Designing a minibinder against a YtkA-like domain-containing protein

The target was a YtkA-like domain-containing protein from a Gemmatimonadaceae bacterium.

Target sequence: MRLVQRGFTAMIALAIIVGCTARDPQAAIDTRMWTDDLTFRIRLSPRPPFAREDVIVKVVVADKESGAPVENGQGRIYAMSHDSVKVYDGLERGPEPGTYYAKLNFVTAGEWAIGLQFRRDSTKKLETMDWLQSVRNAR

Starting binder sequence: SPARRNMTEEERRRRFREIVAEAREEFARRRAARAAAAGVPVADLDDGFDFMEFLAEYYEENQ

The predicted pose of the binder on its target:
């Protein structure tokens, strides 16, 4: 029994590490953020984004303590340029566990402040987080 | 498409939600077909067929 437990423990640790990174090899370059109880990973397509074309935004949300996907979340993503131009979209549930999709069109190149407003479900307050994103000239 | 250029922002947001719903259904059908061709259950399919990439192409073709 003890020999099986040593091998079992090692296998579990390896499987967890592989499962967290191998299932999504680009996860290491996602934008990562968190609140007190949630984790967020955000990806843009294309990456980097270009002005004047649609950019698909993927948001993956999980419970911070358990890692369980958050399936009933609500929110929106928005962006503001230094010229105070605003764009936004609501999050739409995707088929992957805890995933949400939106579309942004950055009307000008340059630095944008992208913000995410999100709540775990309709009984919670919306939480806001933001980051800077460089947007390439239209191609 | 000219139709996309004439839409209001609210109409474009509504259209995107519709496209995501349609893309989910089509993606599921294509995953099922790929799994059948590979002789594996859908849950075990690991052929690199990614929803975000599919959605990006699907949206471009259907907006």
């Amino acid at each position: 029994m003890r020999l099986v437990q040593r091998g079992f423990t090692a296998m579990i640790a390896l499987a967890i590490i592989v499962g967290c990174t191998a299932r999504d090899p680009q996860a290491a370059i996602d934008t990562r953020m968190w609140t007190d109880d949630l984790t967020f990973r955000i990806r843009l397509s294309p990456r980097p984004p270009f002005a004047r074309e649609d950019v698909i935004v993927k948001v993956v949300v999980a419970d911070k303590e358990s890692g369980a996907p958050v399936e009933n979340g609500q929110g929106r993503i928005y962006a503001m340029s230094h010229d105070s131009v605003k764009v936004y979209d609501g999050l739409e549930r995707g088929p992957e566990p805890g995933t949400y999709y939106a579309k942004l069109n950055f009307v000008t190149a340059g630095e944008w402040a992208i913000g995410l407003q999100f709540r775990r479900d309709s009984t919670k307050k919306l939480e806001t987080m933001d980051w800077l994103q460089s947007v390439r000239n239209a191609r | 498409s000219p139709a996309r250029r004439n839409m209001t922002e609210e109409e474009r947001r509504r259209r995107f939600r519709e496209i995501v719903a349609e893309a989910r259904e089509e993606f599921a059908r294509r995953r099922a077909a790929r799994a059948a061709a590979a002789g594996v259950p859908v849950a075990d399919l690991d052929d690199g067929f990614d929803f975000m990439e599919f959605l990006a192409e699907y949206y471009e073709e259907n907006q």

All structures here were modelled, and every statement about binding is a prediction drawn from those models, not a measurement.

1. The first design carried F51P. Binder residue F51, at the start of the third helix, lay against the target's P95, E96 and Y101. This binder was predicted to underperform the starting sequence, which remained the working design. No reliable bound arrangement emerged. Proline is often tolerated at the start of a helix, so the likelier cost was the loss of the broad phenyl ring.

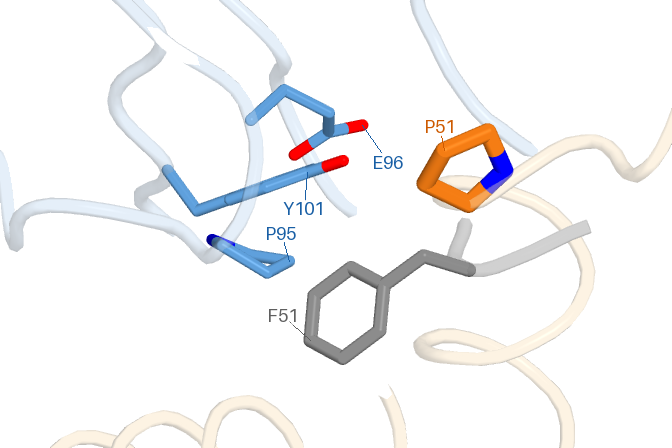
F51P beside target residues P95, E96 and Y101, with the old side chain gray, the new one orange and the target's residues blue. In every panel, a dashed line is a polar contact in that particular model; the discussion ignores those that don't recur across predictions.

2. R17N changed a second-helix residue that rested on the target's E92. With this replacement, predicted affinity was conserved, and the working design stayed as it was. N17 still touched E92, although the binder's R13 lost its hydrogen bond to the target's Y88. Position 17 apparently did not need a positive charge, even beside a glutamate.

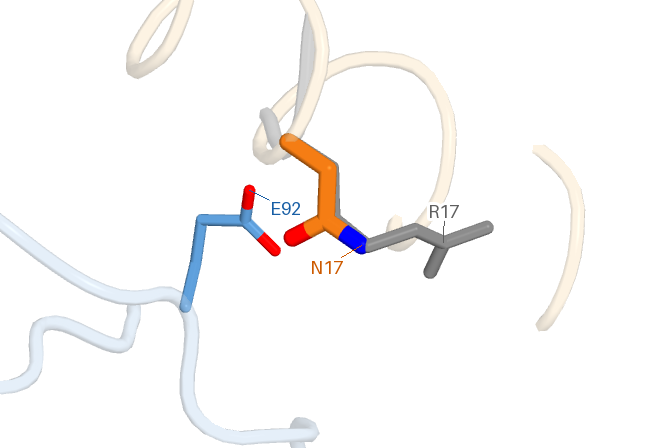
R17N beside target residue E92.

3. F51L exchanged the ring lying on the target's P95, E96 and Y101 for a branched aliphatic group. Predicted binding moved downward, and the replacement was dropped. The model could not place this binder with confidence. Leucine is hydrophobic and favors helices, which suggested that the site also needed the size or flat face of phenylalanine.

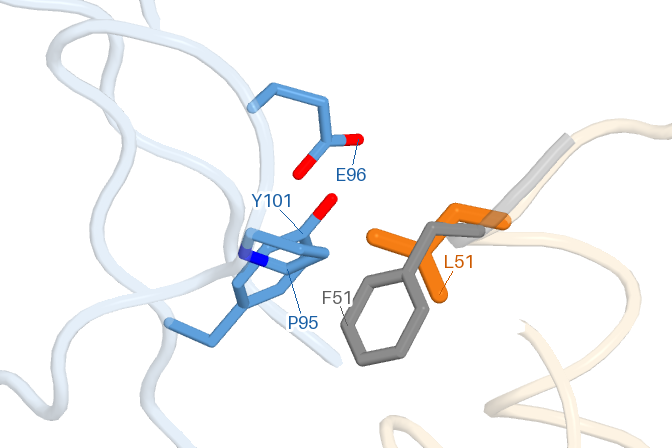
F51L beside target residues P95, E96 and Y101.

4. R13Q+E25V altered two second-helix positions. R13 had hydrogen-bonded to the target's Y88 and leaned on Y88 and D89, while E25 had no steady contact. The predicted strength of the interaction was about the same, and the pair was not kept. However, the binder now sat differently, with Q13 against the target's H82, G110 and E111 and V25 still uninvolved. The tie therefore did not show that glutamine could do arginine's job at the original site.

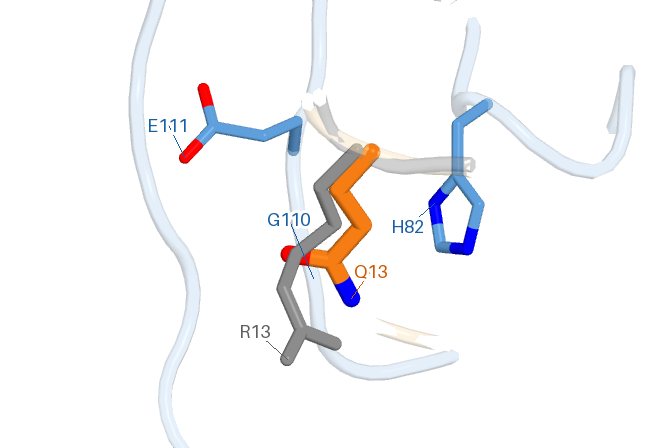
R13Q with target residues H82, G110 and E111.

5. M52Y changed a third-helix residue that reached across the target's strands to R43, L44, S45, I56, K58 and Y101. The design was predicted to bind less well than the working design and was set aside. It had no dependable position on the target. A flexible methionine can mold itself to an uneven surface, as a rigid, bulkier ring probably could not.

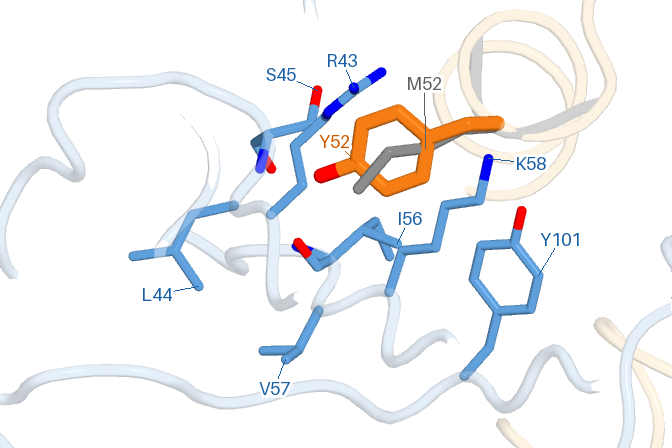
M52Y among target residues R43, L44, S45, I56, V57, K58 and Y101.

6. F51Y added a hydroxyl to the ring that met the target's P95, E96 and Y101. Predicted affinity was compromised, so F51 stayed. The model settled on no clear complex. Aromatic character alone was evidently not enough, perhaps because the hydroxyl lacked room or a hydrogen-bonding partner.

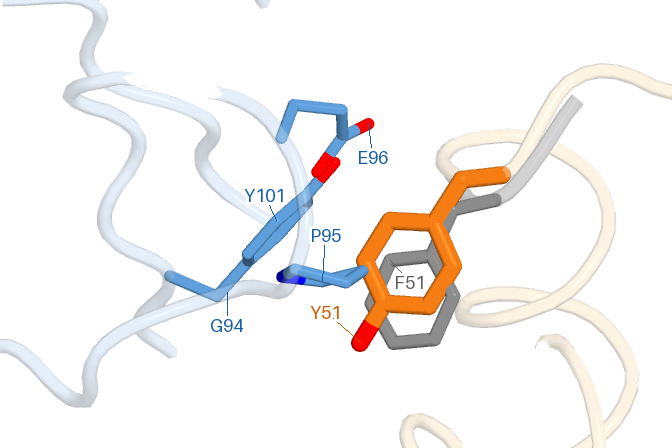
F51Y beside target residues G94, P95, E96 and Y101.

7. R13K put a different basic residue in place of the arginine that touched the target's Y88 and D89. Predicted binding moved neither up nor down, and the working design kept R13. K13 still lay on Y88, but without the hydrogen bond or the D89 contact. That bond seemed dispensable, and a long, positive side chain seemed sufficient to maintain this arrangement.

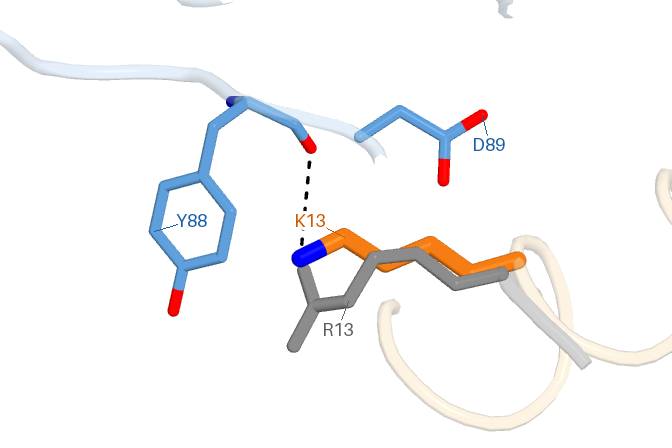
R13K beside target residues Y88 and D89.

8. P41S changed a binder loop residue that had no steady contact with the target. The modelled interaction was reinforced, and this became the working design. S41 made no steady contact either, so the interface did not explain the gain. Serine allows the backbone more freedom than proline and may have let the helices on either side settle more favorably.

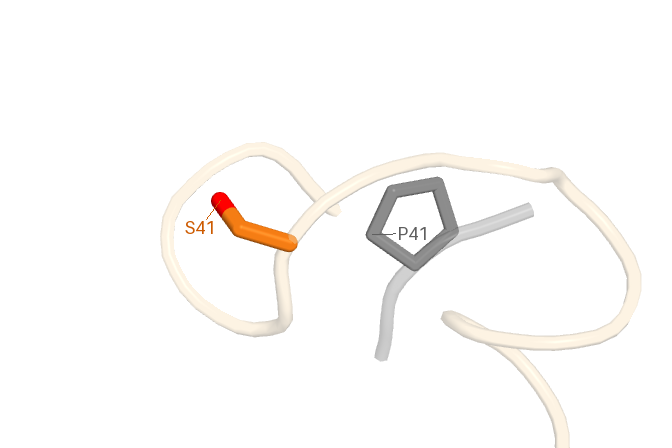
P41S, with no target residue close enough to be drawn.

9. In F27Y+L55P, the old F27 of the second helix only grazed the target's P95, while L55 of the third helix pressed on the target's I56 and Y101. This binder was predicted to fall far short of the working design, and the pair was rejected. No trustworthy complex was obtained. Proline at 55 was a plausible culprit, since it removed a hydrophobic contact and a helical backbone hydrogen bond, but this design could not separate the two replacements.

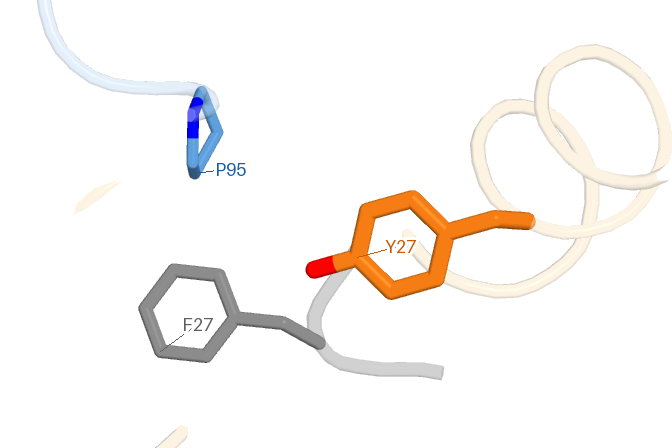
F27Y beside target residue P95.

10. R12K+D47E combined two replacements that preserved charge. R12, in the second helix, formed a salt bridge with the target's D54 and lay near its like-charged K103, while the binder's loop residue D47 had no steady contact. Predicted affinity was severely compromised, and neither replacement was kept. The binder's placement became uncertain. Lysine may have bridged less well, or glutamate may have disturbed the loop. In either case, preserving charge was not sufficient.

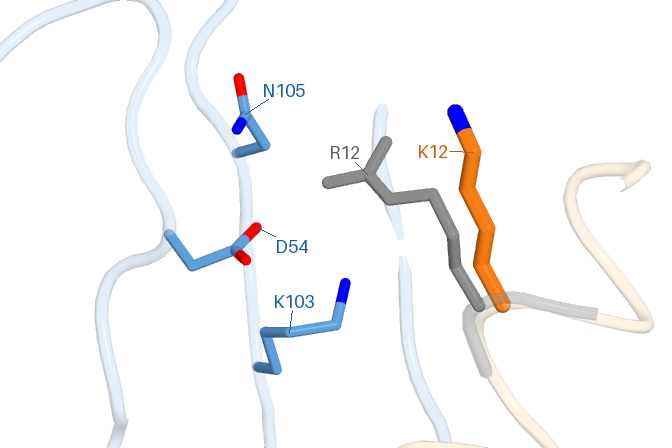
R12K beside target residues D54, K103 and N105.

11. R34E reversed the charge of a second-helix residue with no steady hold on the target. The predicted direction of binding was downward, so R34 remained. E34 also stayed out of steady contact, leaving the loss unexplained by the interface. An effect on the binder's own charge balance was one possibility.

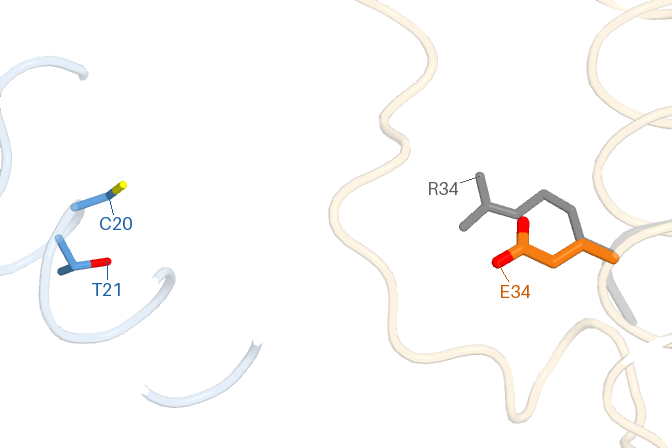
R34E with target residues C20 and T21.

12. M7R+F27Y changed a binder loop residue without steady contact and the phenylalanine that skimmed the target's P95. The pair strengthened the predicted interaction and joined P41S in the working design. R7 made no steady contact, but Y27 now rested properly on P95. Aromatic rings stack well on proline, which offered a plausible reason, although neither replacement was tested alone. The result also pointed more firmly to L55P as the problem in design 9.

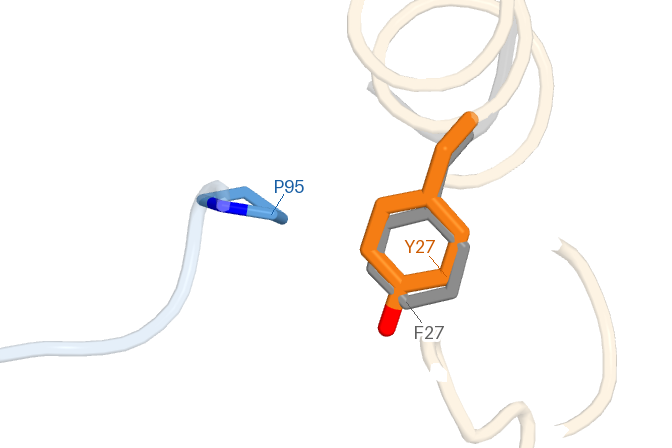
F27Y beside target residue P95.

13. R13Q was now made alone, removing the arginine that hydrogen-bonded to the target's Y88 and touched Y88 and D89. The design was predicted to underperform the working design by a wide margin and was discarded. It found no convincing place on the target. Lysine had preserved the original arrangement, whereas neither glutamine design did, so positive charge or length near D89 probably mattered. The tie in design 4 had involved another background and another binding site.

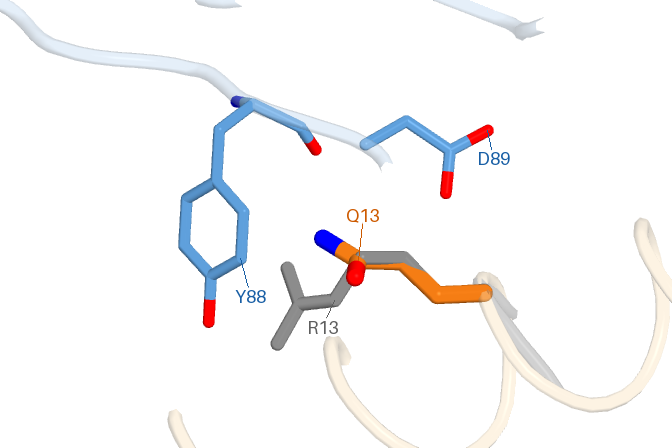
R13Q beside target residues Y88 and D89.

14. F16Y changed the second-helix ring that sat on the target's strand residues I56, Y101, A102 and K103. Predicted affinity dropped sharply, and F16 was retained. The modelled complex was no longer reliable. As at position 51, an added hydroxyl may have crowded a snug site or been buried without a partner.

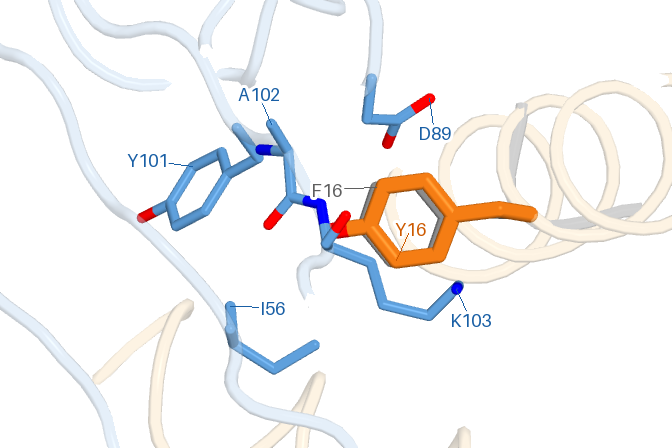
F16Y among target residues I56, D89, Y101, A102 and K103.

15. F51L was tried again in the updated working design, where F51 still met the target's P95, E96 and Y101. Predicted binding went steeply downward, and the replacement was again dropped. Once more the binder could not be confidently positioned. The intervening gains had apparently not relieved the need for phenylalanine here.

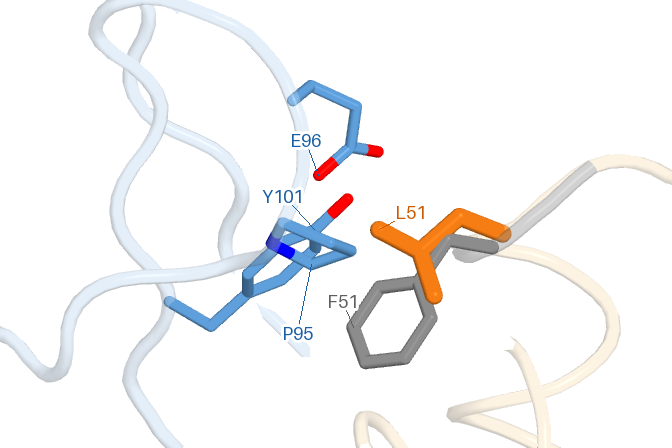
F51L beside target residues P95, E96 and Y101.

16. A21P placed proline in the second helix, at a position with no steady target contact. The predicted interaction was greatly reinforced, and this became the working design. P21 itself made no steady contact, and the only addition was the approach of the binder's D50 to the target's E96, a like-charge pairing that could not explain a gain. Proline often bends a helix, and a bend between V20 and R24, two binder residues that touched the target, might have improved the fit. That remained conjecture.

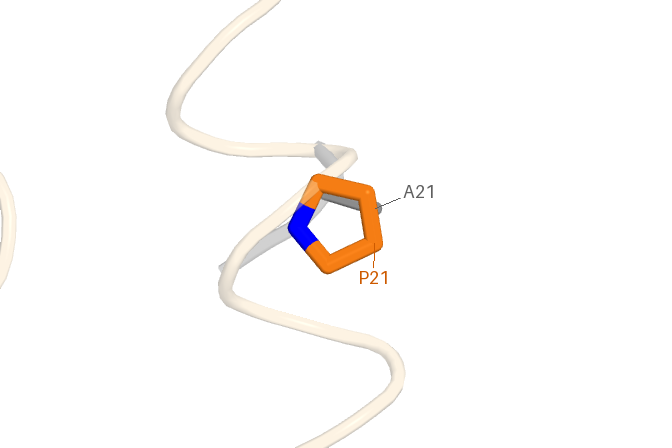
A21P, with no target residue close enough to be drawn.

17. M52F put a phenyl ring in place of the methionine spanning the target's R43, L44, S45, I56, K58 and Y101. This binder was predicted to bind less well than the working design, which kept M52. It adopted a different arrangement, with F52 on the target's Y78, A113, G115 and D130. Since neither aromatic replacement preserved the original placement, the difficulty probably lay in the ring's shape and not just in tyrosine's hydroxyl.

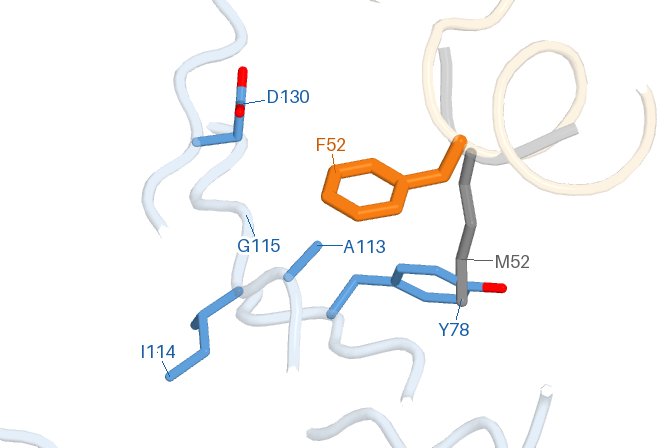
M52F with target residues Y78, A113, I114, G115 and D130.

18. E9R reversed the charge of a second-helix residue that brushed the target's K103. Predicted affinity was reduced, and the replacement was not kept. R9 made only glancing contact with the target's K86, and the binder's Y59 lost its hydrogen bond to the target's D54. An acidic side chain probably suited the neighborhood of these lysines better, and the lost bond may have added to the cost.

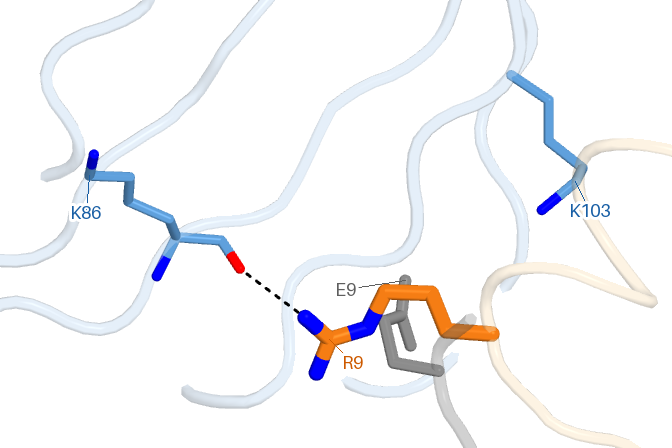
E9R with target residues K86 and K103.

The best binder overall was design 16, which carried M7R+A21P+F27Y+P41S. It had a confidently modelled interface and was predicted to bind far better than the starting sequence.

Final binder sequence: SPARRNRTEEERRRRFREIVPEAREEYARRRAARAAAAGVSVADLDDGFDFMEFLAEYYEENQ

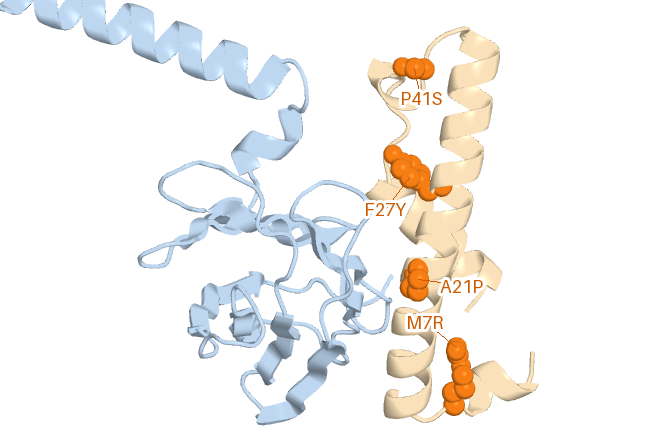
The final complex, with the target pale blue, the binder pale orange and the side chains that differ from the start as orange spheres.

The predictions favored a hydrophobic core on the target's strands and adjoining loop. They called for phenylalanine at binder position 16, over the target's I56, A102 and K103, and at position 51, over its P95 and Y101. They preferred flexible methionine at 52, across the target's R43 to S45, I56, K58 and Y101, with the binder's L55 also on Y101.

Around that core, the models favored a long basic residue at 13, arginine or lysine, by the target's Y88 and D89. The binder's R17 and V20 covered the target's E92, and position 17 also accepted asparagine. The binder's R24 hydrogen-bonded to the backbone of the target's R93, Y27 lay on P95, and Y59 hydrogen-bonded to D54. Positions 20, 24 and 59 were never varied, so their requirements remained untested.

The predictions disfavored tyrosine at 16 or 51, leucine or proline at 51, aromatic rings at 52, glutamine alone at 13, and charge reversal at 9 or 34. They also disfavored R12K+D47E and, probably, proline at 55. Both gains from single replacements, P41S and A21P, arose at positions without steady target contact. The predictions thus favored preserving the core side chains while varying the framework that held them in place.